The target is bifunctional 4-hydroxy-2-oxoglutarate aldolase/2-dehydro-3-deoxy-phosphogluconate aldolase from Actinomycetota.

Target sequence: MYSWERVARIADAKIVGILRTATAVQAVSTARALLDGGLRVVEVSLVTPDALEAIRELSTVEGDVLIGAGTVLDEASARLAIEADARFLVAPTVNEAVIACGNRYGAPVLAGAQTPTEAVRAVEAGAALVKLFPAETLGPAYLKSVRAALPQIGFVPTGGVGADNIADWFAAGAVAVGVGGSLTQGDTRARVADLYSRIPG

Starting minibinder: GSRARKELREALRDLQEFVEDRRKEVRNAVVRWILKQVGGFVEKIEKKLDNADPDDLDDDVLERLLKKLRRVLRRFKRIFRKFRR

The predicted pose of the binder on its target:
């Protein structure tokens, strides 16, 4: 599968589920519940203990599921995540070595940025999408304004995205959104279904 | 041979035209990014054909490149239909 096909799958899925759990076992069980609930794209934060083990196990799941690594802070971590069969990488920063590593091995990179300068730097370094982080403090109006100047950049708002604001993020032109804690509390299947019901179109 | 090279050049031209025609109509940032990736791939193959010694690109190599190019075009057209605008 080409890297640009993986980007298309992220955009089509609309929601990237973000897992940061106390154990790798919990990451795997939580991810499986999310996937059973209809989620198709999951990133496992490398902050999770034994995260690479979880990614390796989840990458054996059949179907149209895409498993990635989040909180990728350096090239060594990027390479290890790819070795564990992560299909995309998410960095909280614009890290050119992470972006180059991901592109070298066909794993598209979502690079974290807050400002127009950072967003342009990420794309010029070869990032596929820009993770707008932390989205809650910036708001959908900020995204709309940045996109007016940078219509060529695809943004994935992350941080504080949930049922109450997901529609506003897509109305502002988000390609997809990153959702973490609100997905993993309570009835996982019902939460996934609720979020998708609120996405326009 | 000259037939394989001609077919590869025709396929590259077709893909390049498809990419350029769509670049102007597309507003979806993901599709625009994908068009850029595919366009860069086409440019790399064109430079390889333009700069390589004809003897270094035998029929087996040219045929493999042509197959890869046709696969890329087929897969990209499928994605483009899904994300129109």
């Amino acid at each position: 599968m080409y890297s640009w096909e993986r980007v298309a799958r992220i955009a089509d899925a609309k929601i990237v589920g973000i897992l940061r759990t106390a154990t790798a076992v919990q990451a795997v069980s939580t991810a499986r519940a999310l996937l059973d609930g209809g989620l198709r794209v999951v990133e496992v934060s490398l902050v999770t203990p034994d995260a690479l083990e979880a990614i390796r196990e989840l990458s054996t799941v059949e179907g149209d599921v895409l498993i990635g690594a989040g909180t990728v802070l350096d090239e060594a971590s990027a390479r290890l995540a790819i070795e564990a069969d992560a299909r995309f990488l998410v960095a909280p920063t614009v890290n050119e070595a992470v972006i180059a590593c991901g592109n070298r091995y066909g794993a598209p990179v979502l690079a974290g940025a807050q400002t127009p300068t950072e967003a342009v730097r990420a794309v010029e370094a070869g990032a596929a999408l820009v993770k707008l982080f932390p989205a809650e403090t910036l708001g959908p109006a900020y995204l709309k304004s940045v996109r007016a100047a940078l219509p060529q950049i695809g943004f994935v708002p992350t941080g504080g995205v949930g049922a109450d604001n997901i529609a506003d993020w897509f109305a502002a032109g988000a390609v997809a959104v990153g959702v973490g804690g609100s997905l993993t509390q309570g009835d996982t299947r019902a939460r996934v279904a609720d979020l998708y019901s609120r996405i326009p179109g | 041979g000259s037939r394989a090279r001609k077919e590869l050049r025709e396929a590259l031209r077709d893909l390049q035209e498809f990419v350029e025609d769509r670049r102007k109509e597309v507003r979806n940032a993901v599709v625009r990014w994908i068009l850029k990736q595919v366009g860069g791939f086409v440019e790399k193959i064109e430079k390889k054909l333009d700069n390589a010694d004809p003897d270094d690109l035998d029929d087996d190599v040219l045929e493999r490149l042509l197959k890869k190019l046709r696969r890329v075009l087929r897969r990209f057209k499928r994605i483009f239909r899904k994300f129109r605008r």

Nothing here is measured in a lab: both the structures and the effects of the changes are computed predictions.

## Mutant 1: Trp33 to Tyr

Trp33, on the binder's second helix, lies against the target's Trp4, Val7 and Ala128. Changing it to Tyr comes out ahead in the prediction, so this mutant becomes the template, the best design so far and the basis for further changes. Tyr33 keeps the same partners. Its smaller ring may fit more comfortably beside the target's bulky Trp4, though the contacts alone don't explain the gain.

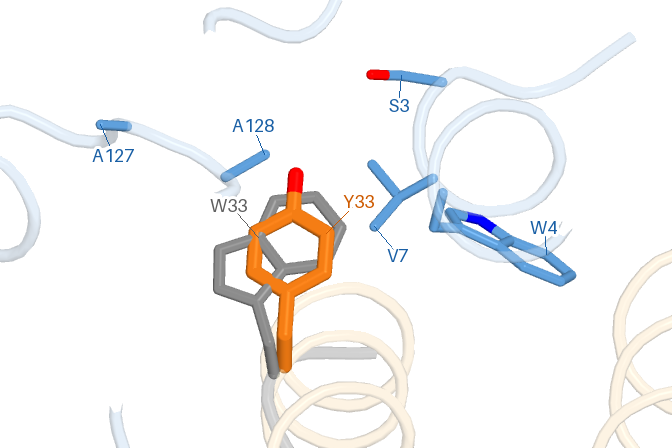
Trp33 to Tyr, with the old side chain in gray, the new one in orange, and target residues including Trp4, Val7 and Ala128 in blue. Only one of the repeated predictions is pictured each time, with dashes for its possible hydrogen bonds; the text counts only contacts that most of the models share.

## Mutant 2: Val19 to Ile, Ala29 to Pro, Ile45 to Met

Ala29, early in helix 2, touches the target's Ile153, while Val19 and Ile45 have no lasting contact with the target. The mutant ranks higher, and all three changes enter the template. Pro29 reaches the target's Gly154 as well as Ile153. Proline often suits the start of a helix, so it may steady this end while adding nonpolar contact, but its share cannot be separated from that of the other two changes.

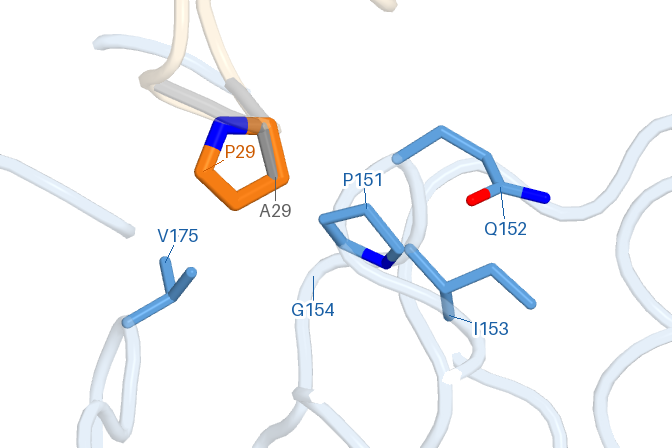
Ala29 to Pro beside the target's Gln152, Ile153 and Gly154.

## Mutant 3: Val72 to Phe, Arg75 to Lys, Ile79 to Met

These positions lie on helix 3. Val72 touches the target's Tyr2, Arg75 touches Tyr2 and forms a salt bridge with Glu5, and Ile79 covers the target's Trp4, Glu5 and Ala8. The predicted effect is negative, and the template stays.

Phe72 adds contact with Trp4, and the binder's Ile34 picks up Ala8. However, Lys75 loses Tyr2 while keeping the salt bridge, and Met79 holds only Trp4. The lost packing plausibly outweighs the additions.

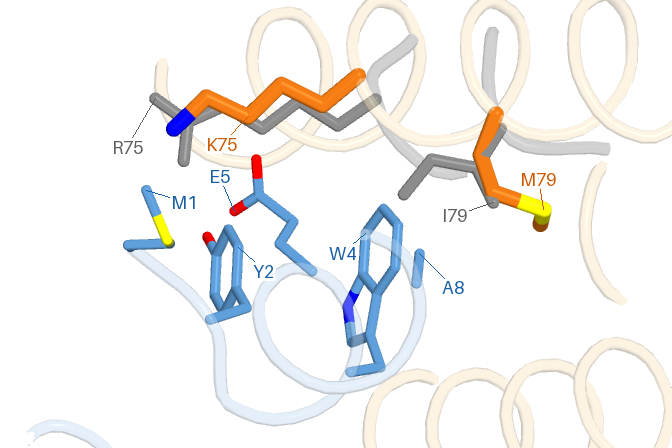
Arg75 to Lys and Ile79 to Met with the target's Tyr2, Trp4, Glu5 and Ala8.

## Mutant 4: Tyr33 to Val

Tyr33 spans the target's Trp4, Val7 and Ala128. With Val in its place, the design ranks far lower and is set aside. Val33 still meets Val7 and Ala128 but no longer reaches Trp4, and a new hydrogen bond from the binder's Gln37 to the Trp4 backbone does not compensate. This single change suggests that being hydrophobic is not enough here: the side chain needs the reach and broad face to meet Trp4.

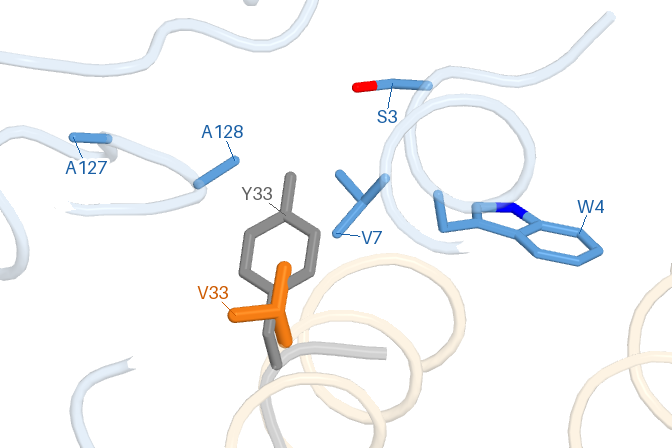
Tyr33 to Val among the target's Trp4, Val7 and Ala128.

## Mutant 5: Glu10 to Asp

Glu10 sits on binder helix 1, away from the target. Shortening it to Asp leaves the prediction about level, and the change is not kept. Asp10 has no target partner either and carries the same charge, which probably explains the indifference.

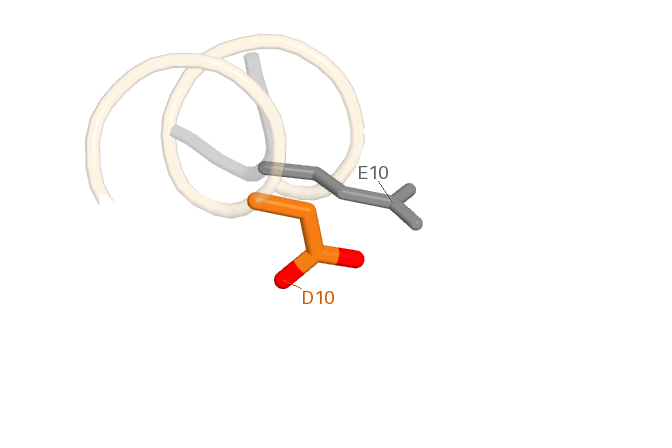
Glu10 to Asp, with no target residue near enough to draw.

## Mutant 6: Arg32 to Ile, Ile34 to Val, Phe83 to Leu

On helix 2, Arg32 touches the target's Gln152 and Ile34 its Trp4. On helix 3, Phe83 covers the target's Ala8, Ala11 and Asp12. The mutant ranks about the same, so the template is unchanged.

Ile32 and Val34 keep their partners, Leu83 only grazes Ala8, and the binder's Pro29 gains contact with Gln152. Either the broad contact of Phe83 is dispensable, or the other changes offset its loss.

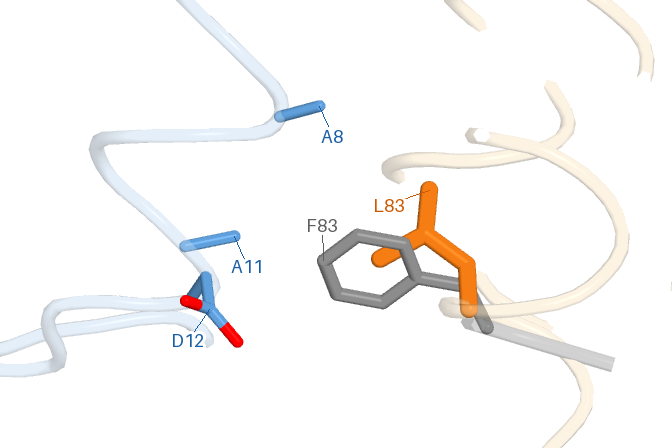
Phe83 to Leu opposite the target's Ala8, Ala11 and Asp12.

## Mutant 7: Arg32 to Val

Arg32 rests against Gln152 in a target loop. Val makes no appreciable difference to the prediction and is not adopted. The shorter side chain hardly reaches Gln152, suggesting that neither this contact nor the positive charge contributes much.

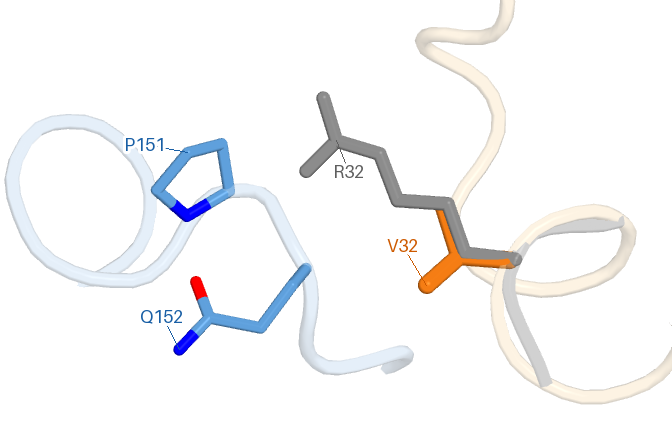
Arg32 to Val near the target's Pro151 and Gln152.

## Mutant 8: Val30 to Glu, Gln37 to Phe, Ile79 to Trp

Val30 sits against the target's Ala11 and Val175, Gln37 against its Trp4, and Ile79 against its Trp4, Glu5 and Ala8. This combination comes out far behind and is dropped.

The binder can no longer be placed reliably on the target, so there are no new contacts to interpret. Glu30 would bring a charge onto a nonpolar patch, and two large rings could crowd Trp4, but any of the three changes might be responsible.

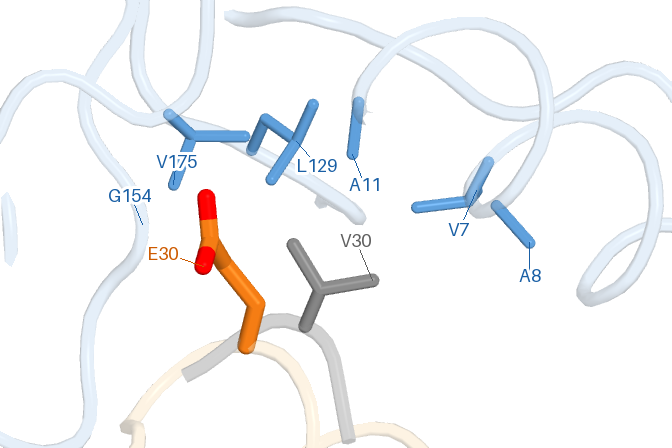
Val30 to Glu, laid onto the earlier design's pose, with target residues including Val7, Ala11 and Val175.

## Mutant 9: Pro29 to Leu, Tyr33 to Ile, Arg75 to Val

Pro29 meets the target's Ile153 and Gly154, and Tyr33 its Trp4, Val7 and Ala128. Arg75 lies along the target's Tyr2 and pairs with Glu5. Replacing all three is predicted to destabilize the complex severely, and the template stands.

The resulting arrangement is too uncertain to read contacts from. Ile33 may share the shortcoming of Val33, another branched side chain without a ring, and Val75 cannot form a salt bridge. Losing the proline could add to the cost.

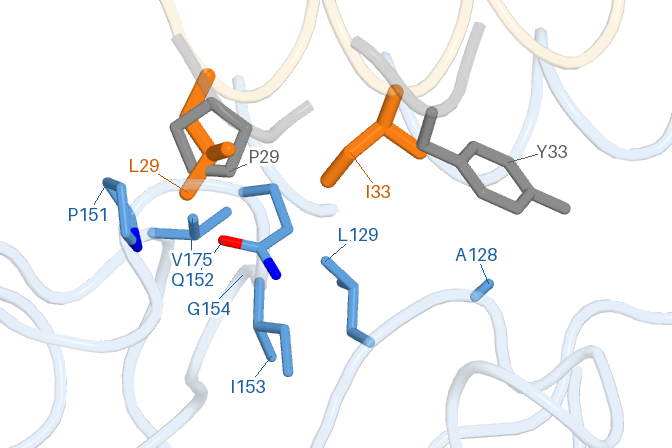
Pro29 to Leu and Tyr33 to Ile with the target's Ala128, Ile153 and Gly154.

## Mutant 10: Tyr33 to His, Lys82 to Leu, Phe83 to Val

Tyr33 contacts the target's Trp4, Val7 and Ala128. Near the binder's C-terminus, Lys82 forms a salt bridge with the target's Asp12, and Phe83 covers its Ala8, Ala11 and Asp12. Together the changes are expected to hurt, and none is kept.

His33 loses Trp4, Leu82 touches Asp12 without pairing with its charge, and Val83 retains only Ala8. The missing Trp4 contact echoes mutant 4, although the losses on helix 3 may matter too.

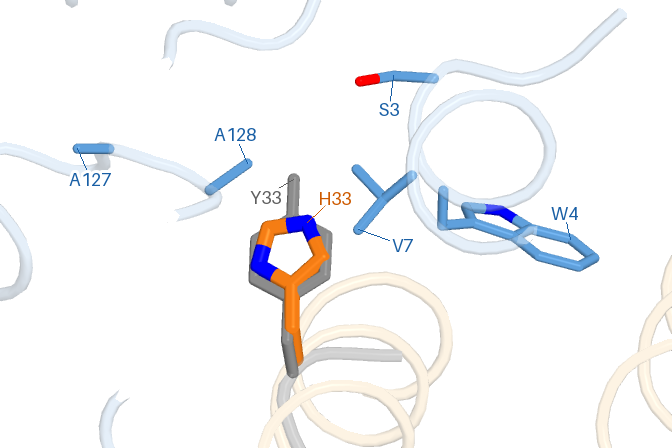
Tyr33 to His beside the target's Trp4, Val7 and Ala128.

## Mutant 11: Pro29 to Asn, Ile34 to Leu, Ile79 to Val

In the template, Pro29 touches the target's Ile153 and Gly154. Both binder isoleucines meet the target's Trp4, with Ile79 also reaching Glu5 and Ala8. The predicted effect is strongly negative, so the mutant is discarded.

The contacts don't readily explain this. Asn29 hydrogen-bonds to the target backbone at Pro151 and Ile153 and adds contact with Gln152, Leu34 gains Ala8, and Val79 loses only Glu5. Giving up proline's rigidity or isoleucine's shape may cost more than the new contacts return.

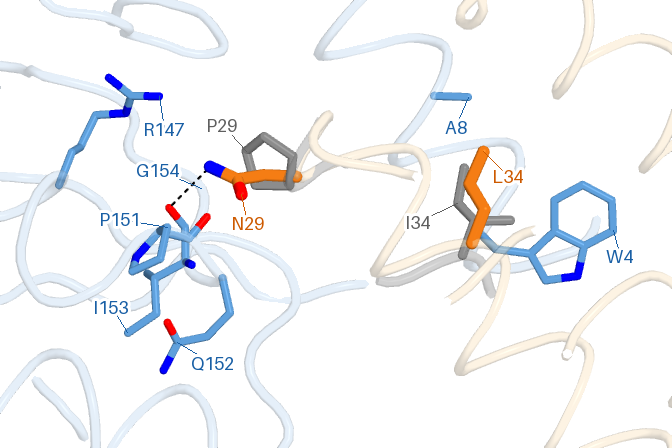
Pro29 to Asn and Ile34 to Leu with target residues including Trp4, Ala8, Pro151 and Ile153.

## Mutant 12: Arg78 to Lys

Arg78, on helix 3, has no consistent target partner in this template. The Lys version ranks about level, and Arg stays. Lys78 finds no partner either, so exchanging one positive side chain for another presumably alters little.

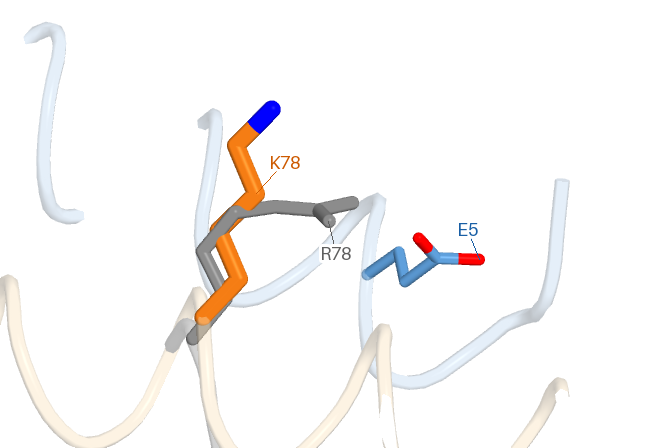
Arg78 to Lys near the target's Glu5.

## Mutant 13: Arg27 to Trp

Arg27 lies in the loop before binder helix 2 and just brushes the target's Pro151. Trp comes out behind in the prediction and is not carried forward. Its contact with Pro151 is equally marginal, so the interface offers no clear cause. A large nonpolar ring with little to cover may suit this loop less well than a charged side chain.

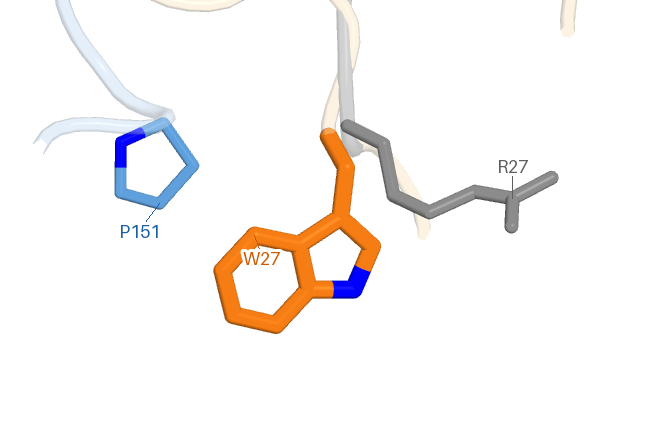
Arg27 to Trp near the target's Pro151.

## Mutant 14: Glu10 to Asp, Arg22 to Lys, Lys68 to Glu

Glu10 and Arg22 on helix 1 make no sustained contact with the target, and Lys68 on helix 3 only skims its Tyr2. The mutant ranks higher and becomes the template, with all three changes included.

The new residues add no firm contacts, and the binder's Arg32 slips mostly off the target's Gln152, leaving the gain unexplained. Asp10 alone is neutral in mutant 5, which points toward Lys22, Glu68 or the combination. One possibility is that Glu68 eases repulsion within the very positive third helix.

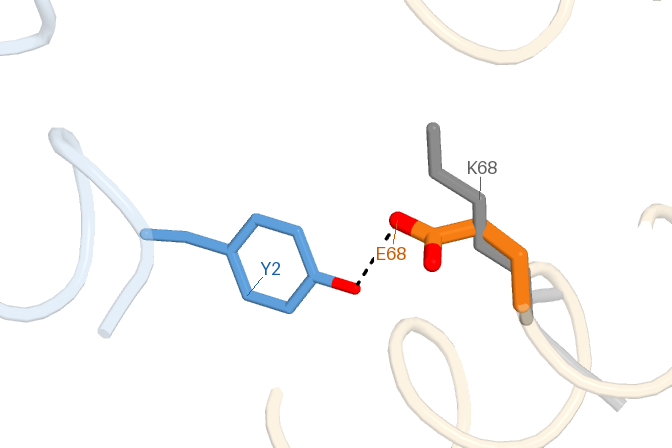
Lys68 to Glu near the target's Tyr2.

## Mutant 15: Ala11 to Val, Asp14 to Lys, Arg32 to Val

The binder's Ala11 and Asp14 lie on helix 1, outside the interface, and Arg32 now only grazes the target's Gln152. The predicted effect is neutral, and the template is retained. Val32 settles against Gln152 while the other two remain uninvolved, again suggesting that this contact counts for little.

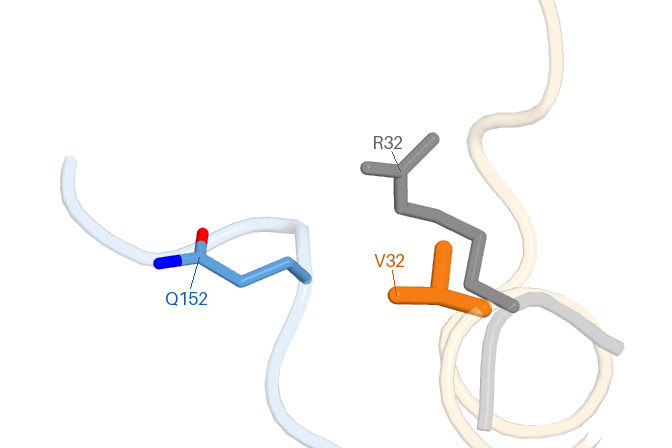
Arg32 to Val beside the target's Gln152.

## Mutant 16: Ser2 to Gly, Arg27 to Pro, Arg32 to Val

The binder's Ser2 has no regular target contact, while Arg27 and Arg32 lightly brush the target's Pro151 and Gln152, respectively. This mutant ranks lower and is not kept.

The contacts are essentially unchanged and give no explanation. Val32 is tolerated in mutants 7 and 15, so Gly2 or Pro27 is the likelier cause. Both mutants that replace Arg27 fall behind, hinting that arginine benefits this loop.

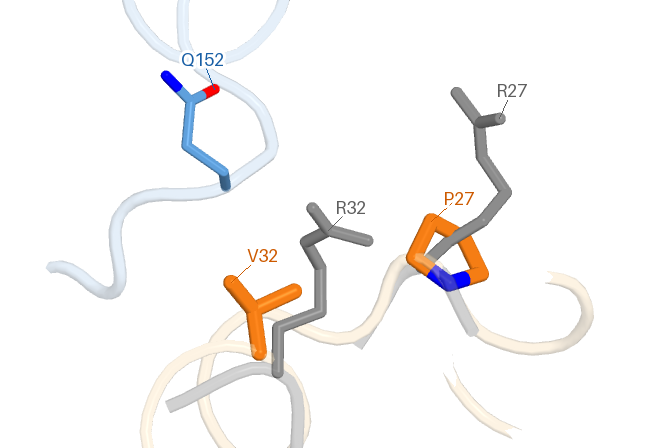
Arg32 to Val and Arg27 to Pro with the target's Gln152.

## The final design and what the target wants

The best design overall is mutant 14, which ranks far above the start in the prediction. It carries Glu10 to Asp, Val19 to Ile, Arg22 to Lys, Ala29 to Pro, Trp33 to Tyr, Ile45 to Met and Lys68 to Glu, and its interface is modelled with confidence.

Final sequence: GSRARKELRDALRDLQEFIEDKRKEVRNPVVRYILKQVGGFVEKMEKKLDNADPDDLDDDVLERLLKELRRVLRRFKRIFRKFRR

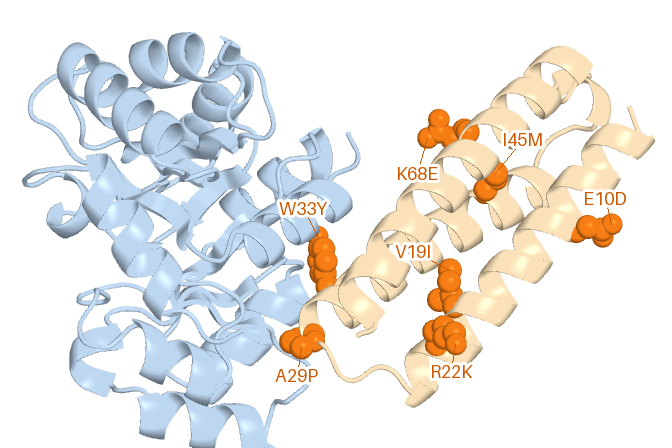
The whole final complex, with the target in pale blue, the binder in pale orange, and side chains that differ from the start as orange spheres.

The predictions favor a binder that surrounds the target's Trp4 with two helices, here using Tyr33, Ile34, Gln37, Val38, Phe76 and Ile79. The evidence is clearest at position 33, which appears to need a ring that reaches Trp4: Tyr ranks above Trp and far above Val. Nearby, the favored design places compact nonpolar side chains, Pro29 against the target's Ile153 and Gly154, and Val30 against its Ala11 and Val175. Support for these two and for Ile79 comes only from combined changes.

Around that core, positive side chains meet the target's acids, with Arg75 and now Arg78 pairing with Glu5, and Lys82 with Asp12. The binder's Arg71, Val72 and Arg75 cover the target's Tyr2. Phe83 lies over the target's Ala8, Ala11 and Asp12, though Leu is tolerated in one combination, and position 32 accepts Arg, Val or Ile.

The predictions disfavor a short side chain at 33 and Trp at 27. Less certainly, they argue against a charge at 30, large rings at 37 and 79, replacing Pro29, and removing the salt bridges. Extra contacts or hydrogen bonds do not by themselves mean stronger predicted binding.